Minibinder swaps against diaminohydroxyphosphoribosylaminopyrimidine deaminase

Target, diaminohydroxyphosphoribosylaminopyrimidine deaminase from Gammaproteobacteria (possibly one domain of the full protein): MSEKYMLRALEISKNALPRCIPNPPVGCVLVKNGEVVAEGFTQSIGGNHAEVQALESYSASKEGVTAYVTLEPCSFVGRTPACANTLVESGVRHVVVAMLDPDTRNSGKGIEILRQAGVSVQVGLCAEQVSAFLEPYLGQS
Starting binder, a 63-residue minibinder: SLERRFMRLFEEALEAWEAEGRSLAAFARRMRELLREHPEVRGYSGYEDYARVLDGILRPAAQ

The target is an enzyme of riboflavin biosynthesis. The binder sat against a largely greasy, proline-rich patch of it. One side of the patch was the stretch from Leu17 to Pro22, with Pro18 and Arg19 in a helix and Leu17, Ile21 and Pro22 in loops. Ile45 lay in another loop, and Tyr137 belonged to a helix near the end of the chain.

The starting binder met this patch with three of its helices. From helix 1, Met7 touched the target's Ile45, Phe10 and Leu14 lay on Arg19, and Trp17 covered Pro18. From helix 2, Leu24 reached Leu17 and Pro18, while Phe27 sat on Pro18 and Ile21. From helix 4, Asp49 and Tyr50 met Pro22, with Tyr50 also on Ile21; Val53 touched Ile21, Pro22 and Tyr137, and Ile57 rested on Tyr137.

The structures and the verdicts below are all computed: each verdict condenses how a prediction model saw the interface, and none was measured in a lab. Each candidate was compared with the working design of the moment, and its swap was kept only if the candidate was predicted to be better.

The first candidate carried Val53Ile, in helix 4 of the binder. Under this swap, the interface with the target was predicted to become neither stronger nor weaker. Val53 had been in contact with the target's Ile21, Pro22 and Tyr137, and Ile53 met the same three. Isoleucine is valine with one more carbon, and the extra bulk apparently bought nothing here. The working design kept Val53.

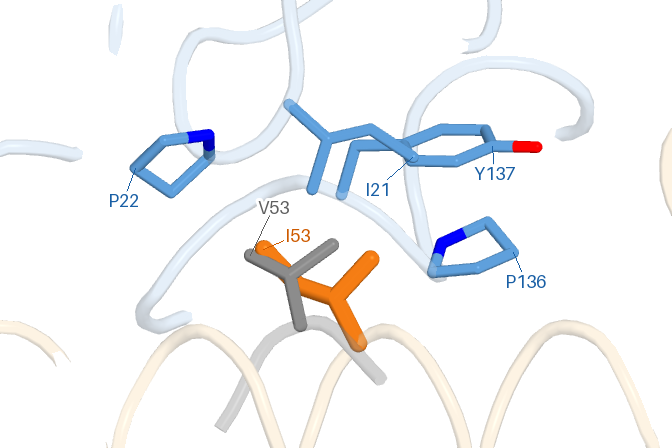
Close-up of Val53Ile, with the old side chain in gray, the new one in orange and the target's Ile21, Pro22, Pro136 and Tyr137 in blue. Throughout, dashed lines are the polar contacts of just the one model drawn; the description keeps to bonds found in a majority of the models.

The next candidate carried Leu24Ile, in helix 2. Predicted binding of the target by this binder improved after the swap. Leu24 had lain against the target's Leu17 and Pro18, and Ile24 did the same. The two side chains are equally greasy and contain the same atoms, differing only in where they branch, so the listed contacts do not explain the gain. Ile24 became part of the working design.

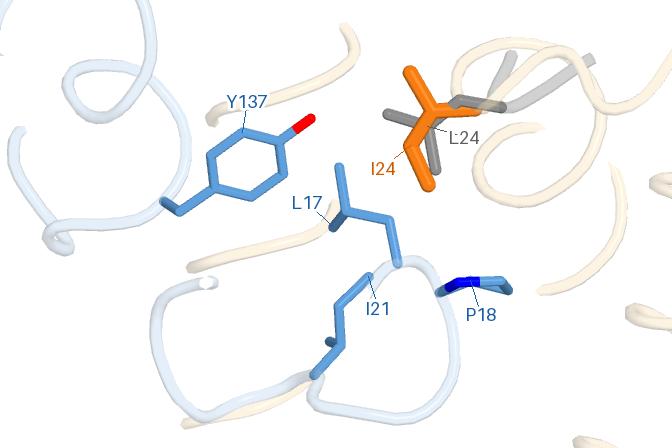
Close-up of Leu24Ile beside the target's Leu17, Pro18, Ile21 and Tyr137.

Gly56Ala came next, in helix 4. Carrying it, the binder was predicted to be unchanged in binding relative to the working design. Gly56, with no side chain, had only grazed the target's Pro136; the methyl group of Ala56 made fuller contact with it. One small greasy contact at this spot was probably too little to register. Gly56 stayed.

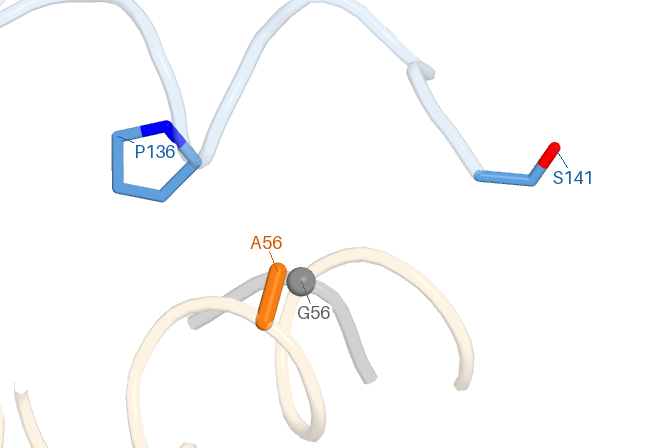
Close-up of Gly56Ala beside the target's Pro136 and Ser141.

The same position was then given a longer side chain, with Gly56Met. The prediction flagged this candidate as probably indistinguishable from the working design. Met56 lay against the target's Pro136, where Gly56 had made only marginal contact. The new contact was greasy and larger than a methyl group could offer, yet it brought no predicted gain, and the contacts do not say what offset it. The working design again kept Gly56.

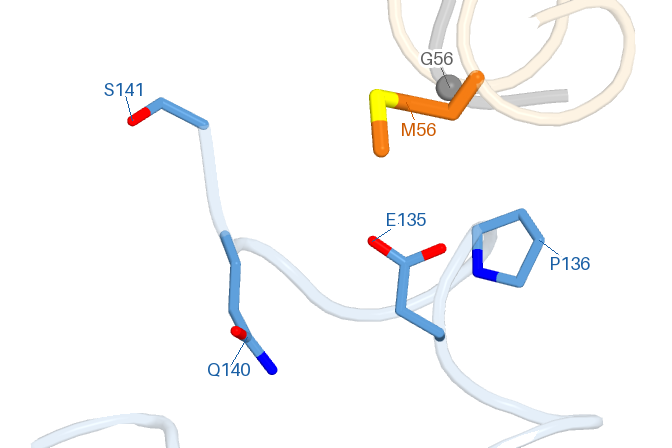
Close-up of Gly56Met beside the target's Glu135, Pro136, Gln140 and Ser141.

Phe10Lys moved the work to helix 1. With this swap introduced, the predicted affinity of the binder for the target held steady. Phe10 had rested on the target's Arg19, while Lys10 hardly met it. Lysine and arginine are both positively charged, so no attraction between them was to be expected. That the loss of the aromatic contact cost nothing suggests that Phe10 had been contributing little. The swap was not carried forward.

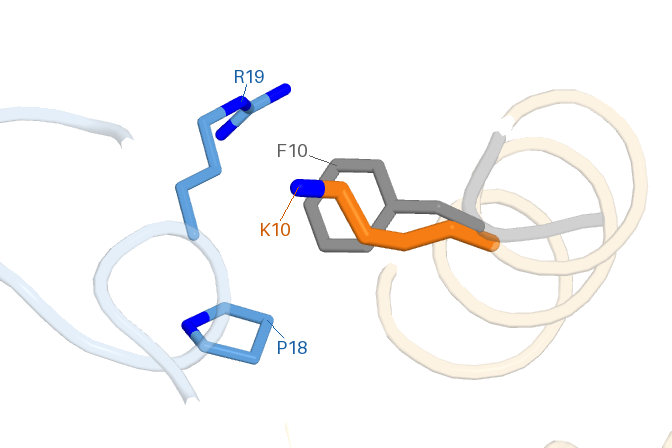
Close-up of Phe10Lys beside the target's Pro18 and Arg19.

Phe27His followed, in helix 2. This variant showed reduced predicted binding to the target. Phe27 had covered both Pro18 and Ile21 of the target; His27 held on to Pro18 but lost Ile21. Histidine is also aromatic, but it is smaller and more polar than phenylalanine, which probably makes it a poorer partner for a greasy pair like this one. Phe27 was retained.

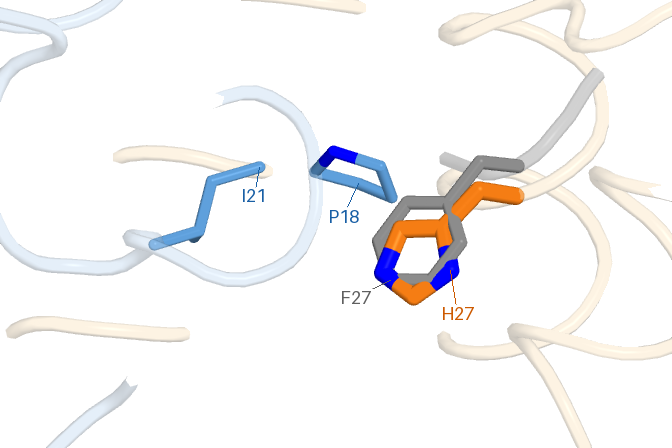
Close-up of Phe27His beside the target's Pro18 and Ile21.

Asp55Tyr placed an aromatic side chain in helix 4. Under this swap, the interface with the target was predicted to become far weaker. Asp55 had made no lasting contact with the target, so no interaction was there to be lost. With Tyr55 the model could not settle on how the binder sits, which leaves no reliable contacts to interpret. The swap replaced a small charged residue with a large aromatic one, but why that was so disruptive remains open. Asp55 stayed.

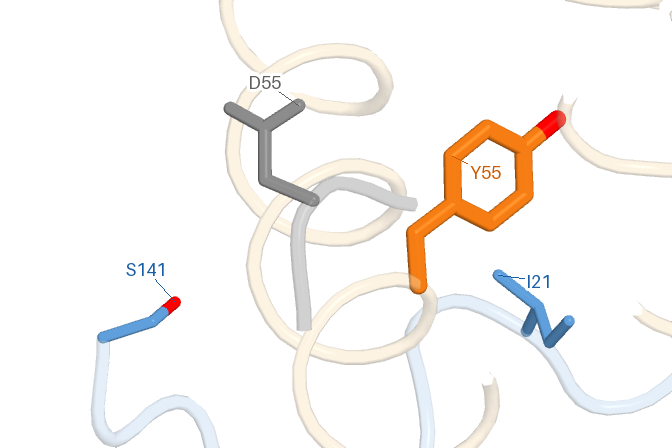
Close-up of Asp55Tyr, with the variant laid onto the earlier design's pose, beside the target's Ile21 and Ser141.

Pro60Arg was the next candidate, near the end of helix 4. Predicted binding of the target by this binder improved after the swap. Pro60 had made no steady contact with the target. The side chain of Arg60 formed a hydrogen bond to the backbone of Ala132 and a salt bridge with Glu135, and it also lay along Pro136. The likely reason is charge: a positive side chain had found a negative partner on the target. Arg60 joined Ile24 in the working design.

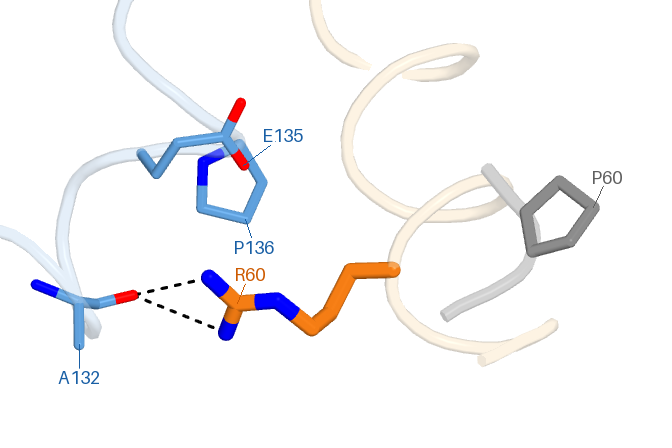
Close-up of Pro60Arg, with the old binder laid onto the new pose, beside the target's Ala132, Glu135 and Pro136.

Ile57Leu came next, also in helix 4. Carrying it, the binder was predicted to be badly impaired in binding relative to the working design. Ile57 had rested on the target's Tyr137, and Leu57 still did, so the contacts do not explain so large a drop. Size and greasiness are practically the same in the two residues. What differs is the branching, which may matter in this spot. Ile57 was kept.

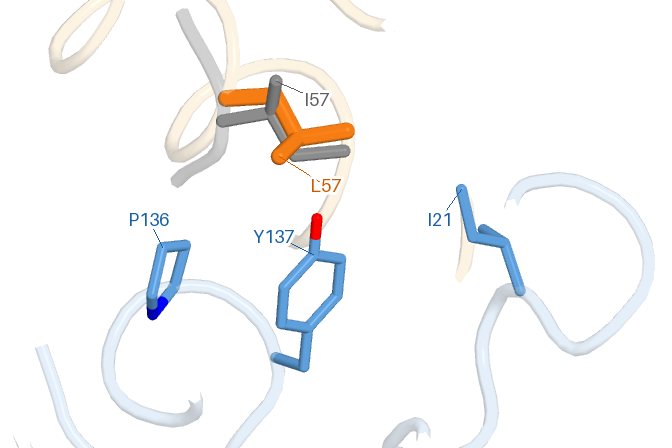
Close-up of Ile57Leu beside the target's Ile21, Pro136 and Tyr137.

Phe10Leu returned to helix 1. The prediction flagged it as probably indistinguishable from the working design. Phe10 had lain on the target's Arg19; Leu10 made no steady contact at all, while the binder's Leu14, one helical turn along, now rested on Arg19. That neighboring contact may have made up for the lost one, though Phe10Lys had also come out level without it. Phe10 stayed in the working design.

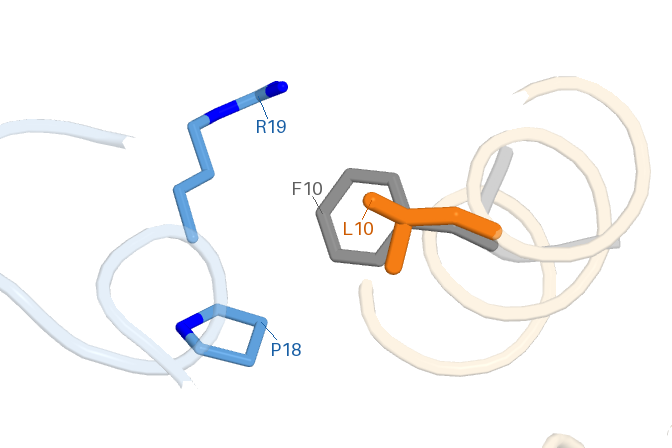
Close-up of Phe10Leu beside the target's Pro18 and Arg19.

Arg59Lys tested a swap of like for like in helix 4. With it introduced, the predicted affinity of the binder for the target held steady. Neither Arg59 nor Lys59 had a lasting contact with the target, and both carry a positive charge. A swap that preserves charge at a position without contacts would be expected to change little. Arg59 was left in place.

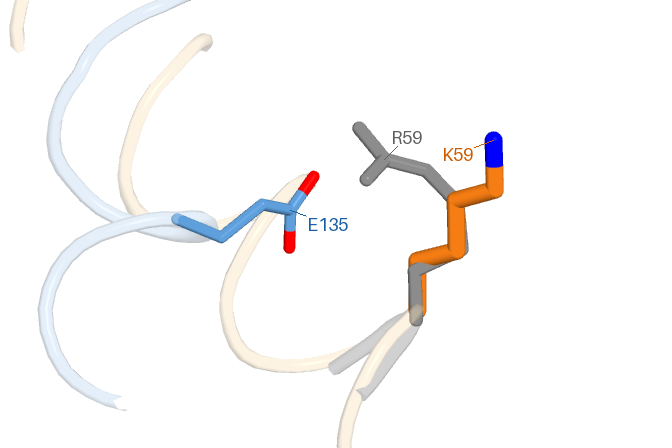
Close-up of Arg59Lys beside the target's Glu135.

Gly56Trp brought the largest side chain yet to position 56. This variant showed reduced predicted binding to the target. Trp56 lay against Pro136, which Gly56 had only skimmed, and the binder's Leu14 picked up a contact with the target's Arg19. Against these gains, Arg60 lost its salt bridge with Glu135. The bulk of tryptophan probably disturbed its surroundings, and the lost charge pairing outweighed the added greasy contact. Gly56 stayed.

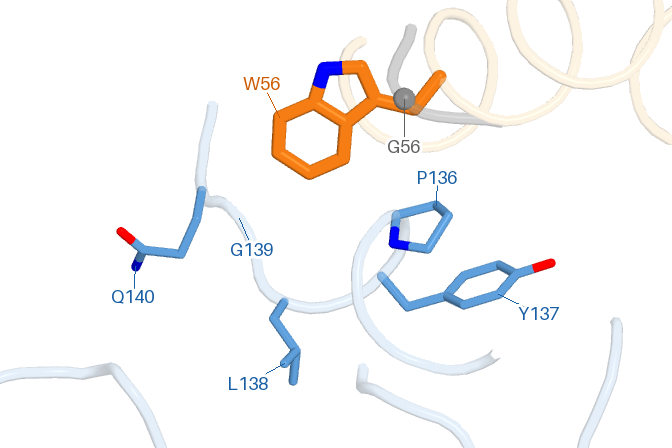
Close-up of Gly56Trp beside the target's Pro136, Tyr137, Leu138, Gly139 and Gln140.

Ile24Trp then changed a residue that had itself been swapped in earlier. Under this swap, the interface with the target was predicted to become far weaker. Ile24 had sat on the target's Leu17 and Pro18; Trp24 kept Pro18, gave up Leu17 and took on Ile21. Meanwhile the binder's Phe27 lost both Pro18 and Ile21, and Phe10 lost Arg19. Tryptophan was probably too large for the space and took over ground that Phe27 had been covering. Ile24 was retained.

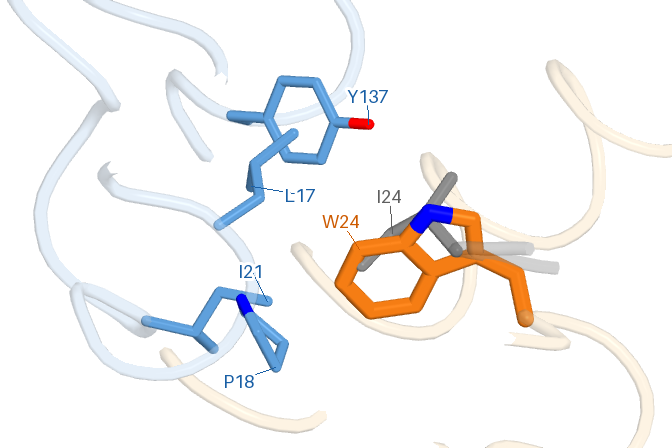
Close-up of Ile24Trp beside the target's Leu17, Pro18, Ile21 and Tyr137.

Arg52Lys was another swap that preserved charge, in helix 4. Predicted binding of the target by this binder remained comparable after it. Arg52 had only a fleeting contact with the target's Gly139, and Lys52 had much the same. With the positive charge kept and so little contact at stake, a level result is unsurprising. The working design kept Arg52.

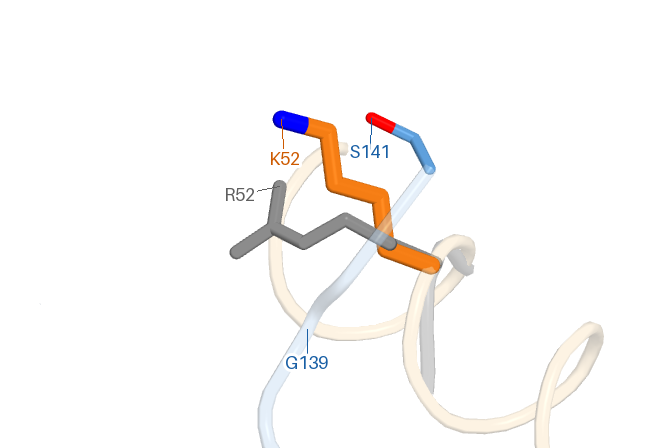
Close-up of Arg52Lys beside the target's Gly139 and Ser141.

Ile24Arg put a charge at position 24. Carrying it, the binder was predicted to be severely impaired in binding relative to the working design. Ile24's contacts with Leu17 and Pro18 were gone, and the binder settled in a different pose. There the side chain of Arg24 made hydrogen bonds to the backbone of Pro22 and to Asn23 and lay on Pro22, while its backbone made one with the backbone of Gln140. It also sat near the target's Arg105, which has the same charge. A charged residue probably does not suit the greasy spot that Ile24 had filled, and new hydrogen bonds did not compensate. Ile24 stayed.

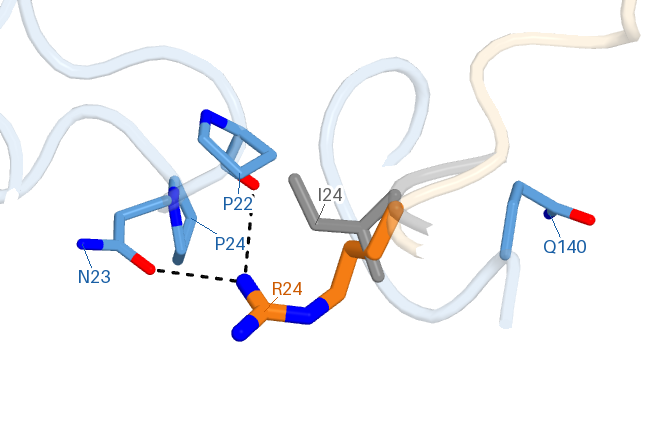
Close-up of Ile24Arg, with the old binder laid onto the new pose, beside the target's Pro22, Asn23, Pro24 and Gln140.

Arg60Asn revisited the end of helix 4. The prediction flagged it as probably looser than the working design. Arg60 had held the backbone of Ala132 and the charge of Glu135 while lying on Pro136; Asn60 kept only the contact with Pro136. Asparagine is polar but shorter and uncharged, so it cannot form a salt bridge with Glu135, which is the likely cause. Arg60 remained.

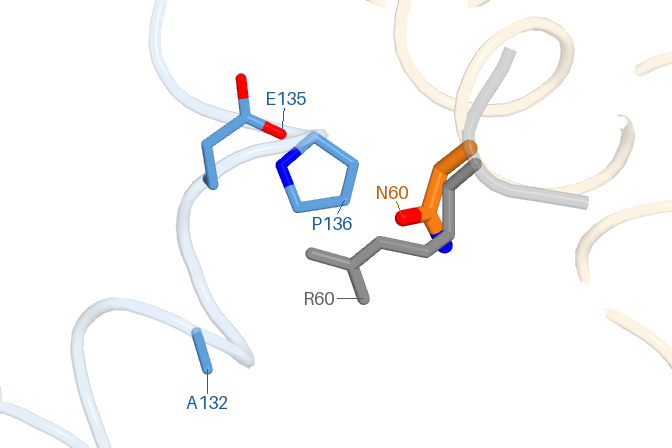
Close-up of Arg60Asn beside the target's Ala132, Glu135 and Pro136.

Tyr50His was the next candidate, in helix 4. With it introduced, the predicted affinity of the binder for the target rose. Tyr50 had lain on the target's Ile21 and Pro22, and His50 touched the same two. The binder's Leu14 also gained a contact with Arg19, but that contact had appeared with Phe10Leu and Gly56Trp too, neither of which was predicted to be better, so it is a weak explanation. The contacts leave the gain unexplained. His50 entered the working design beside Ile24 and Arg60.

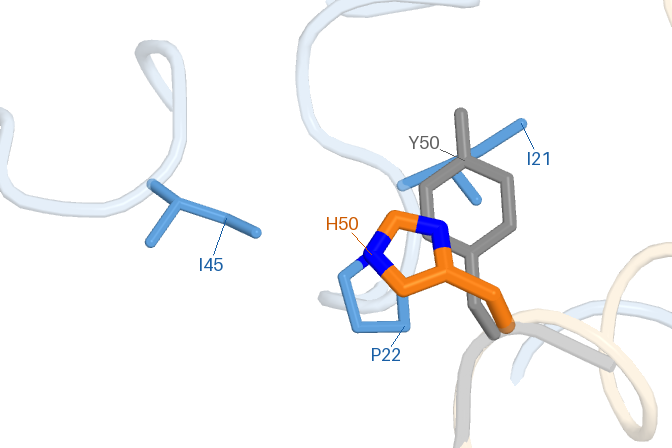
Close-up of Tyr50His beside the target's Ile21, Pro22 and Ile45.

Ile57Val came next. This variant showed unchanged predicted binding to the target. Val57 rested on Tyr137 as Ile57 had. Valine is smaller, but it branches at the same carbon as isoleucine, which leucine does not; that fits the idea that branching counts for more than size here. Ile57 was kept.

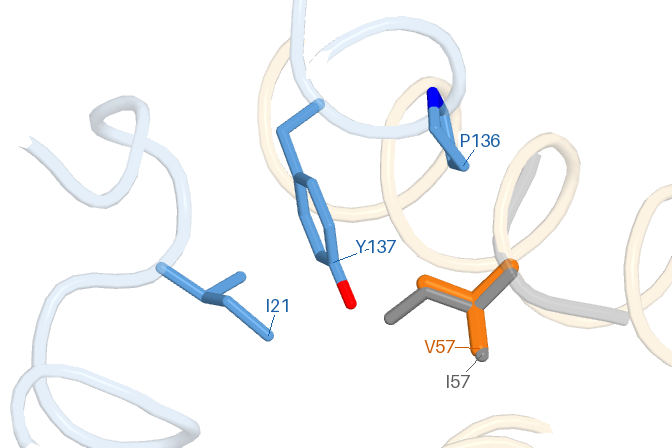
Close-up of Ile57Val beside the target's Ile21, Pro136 and Tyr137.

Arg52Leu took the charge away from position 52. Under this swap, the interface with the target was predicted to become neither stronger nor weaker. In the current working design Arg52 lay against Gly139, whereas Leu52 only grazed it. Glycine offers no side chain to pair with, so the arginine's charge probably had little to do there. Arg52 stayed.

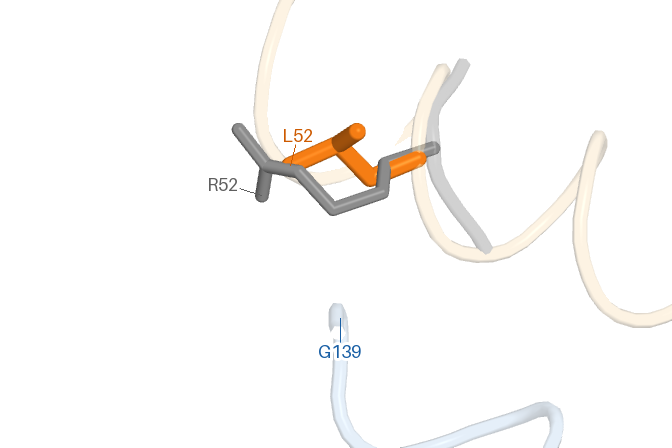
Close-up of Arg52Leu beside the target's Gly139.

The best design overall was therefore the starting binder with Leu24Ile/Tyr50His/Pro60Arg. It was predicted to bind far better than the start, and the model was confident in its interface. Each of the three swaps was predicted to help when it was added, though each was tried only on the working design of its moment.

Final binder: SLERRFMRLFEEALEAWEAEGRSIAAFARRMRELLREHPEVRGYSGYEDHARVLDGILRRAAQ

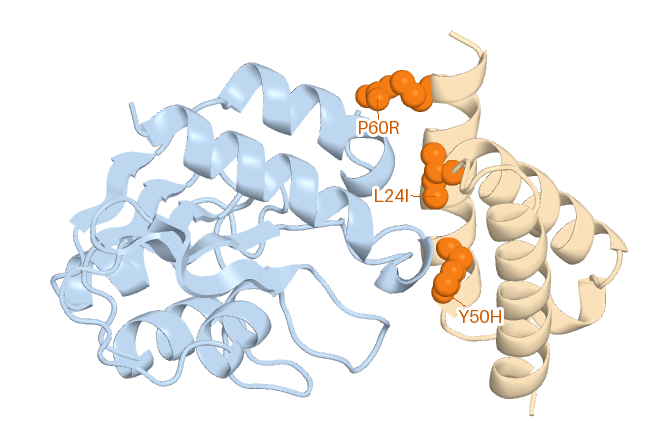
The whole final complex, with the target in pale blue, the binder in pale orange and the side chains that differ from the start as orange spheres.

Taken together, the predictions favor a binder that keeps a greasy core over Leu17, Pro18, Ile21 and Pro22 of the target and adds a positive charge at its edge. Position 24 is the most demanding. It favors a medium-sized greasy side chain, isoleucine over leucine, and both a bulky tryptophan and a charged arginine were predicted to be very costly. Position 27 favors phenylalanine over the smaller, more polar histidine. Position 57, facing Tyr137, accepts isoleucine or valine but not leucine, so a side chain branched next to the backbone looks like the safe choice. Position 53 takes valine or isoleucine equally well.

At position 60 the predictions favor arginine, which reaches Glu135 and the backbone of Ala132; proline and asparagine, which cannot make that salt bridge, both ranked lower. At position 50 histidine is favored over tyrosine, for reasons the contacts do not show.

Other positions are more forgiving. Position 10 tolerated phenylalanine, lysine and leucine, position 52 arginine, lysine and leucine, and position 59 arginine or lysine. Position 56 tolerated glycine, alanine and methionine, but tryptophan there came with the loss of the salt bridge from Arg60. Position 55 should not be given a tyrosine, even though Asp55 itself touches nothing. Trp17 and Asp49 lie on Pro18 and Pro22 in the final model but were never varied, so their importance is untested. The broader lesson is that an added contact is no guarantee of a better prediction: what helped at Glu135 was a matching charge, while extra bulk at positions 24 and 56 went with losses elsewhere.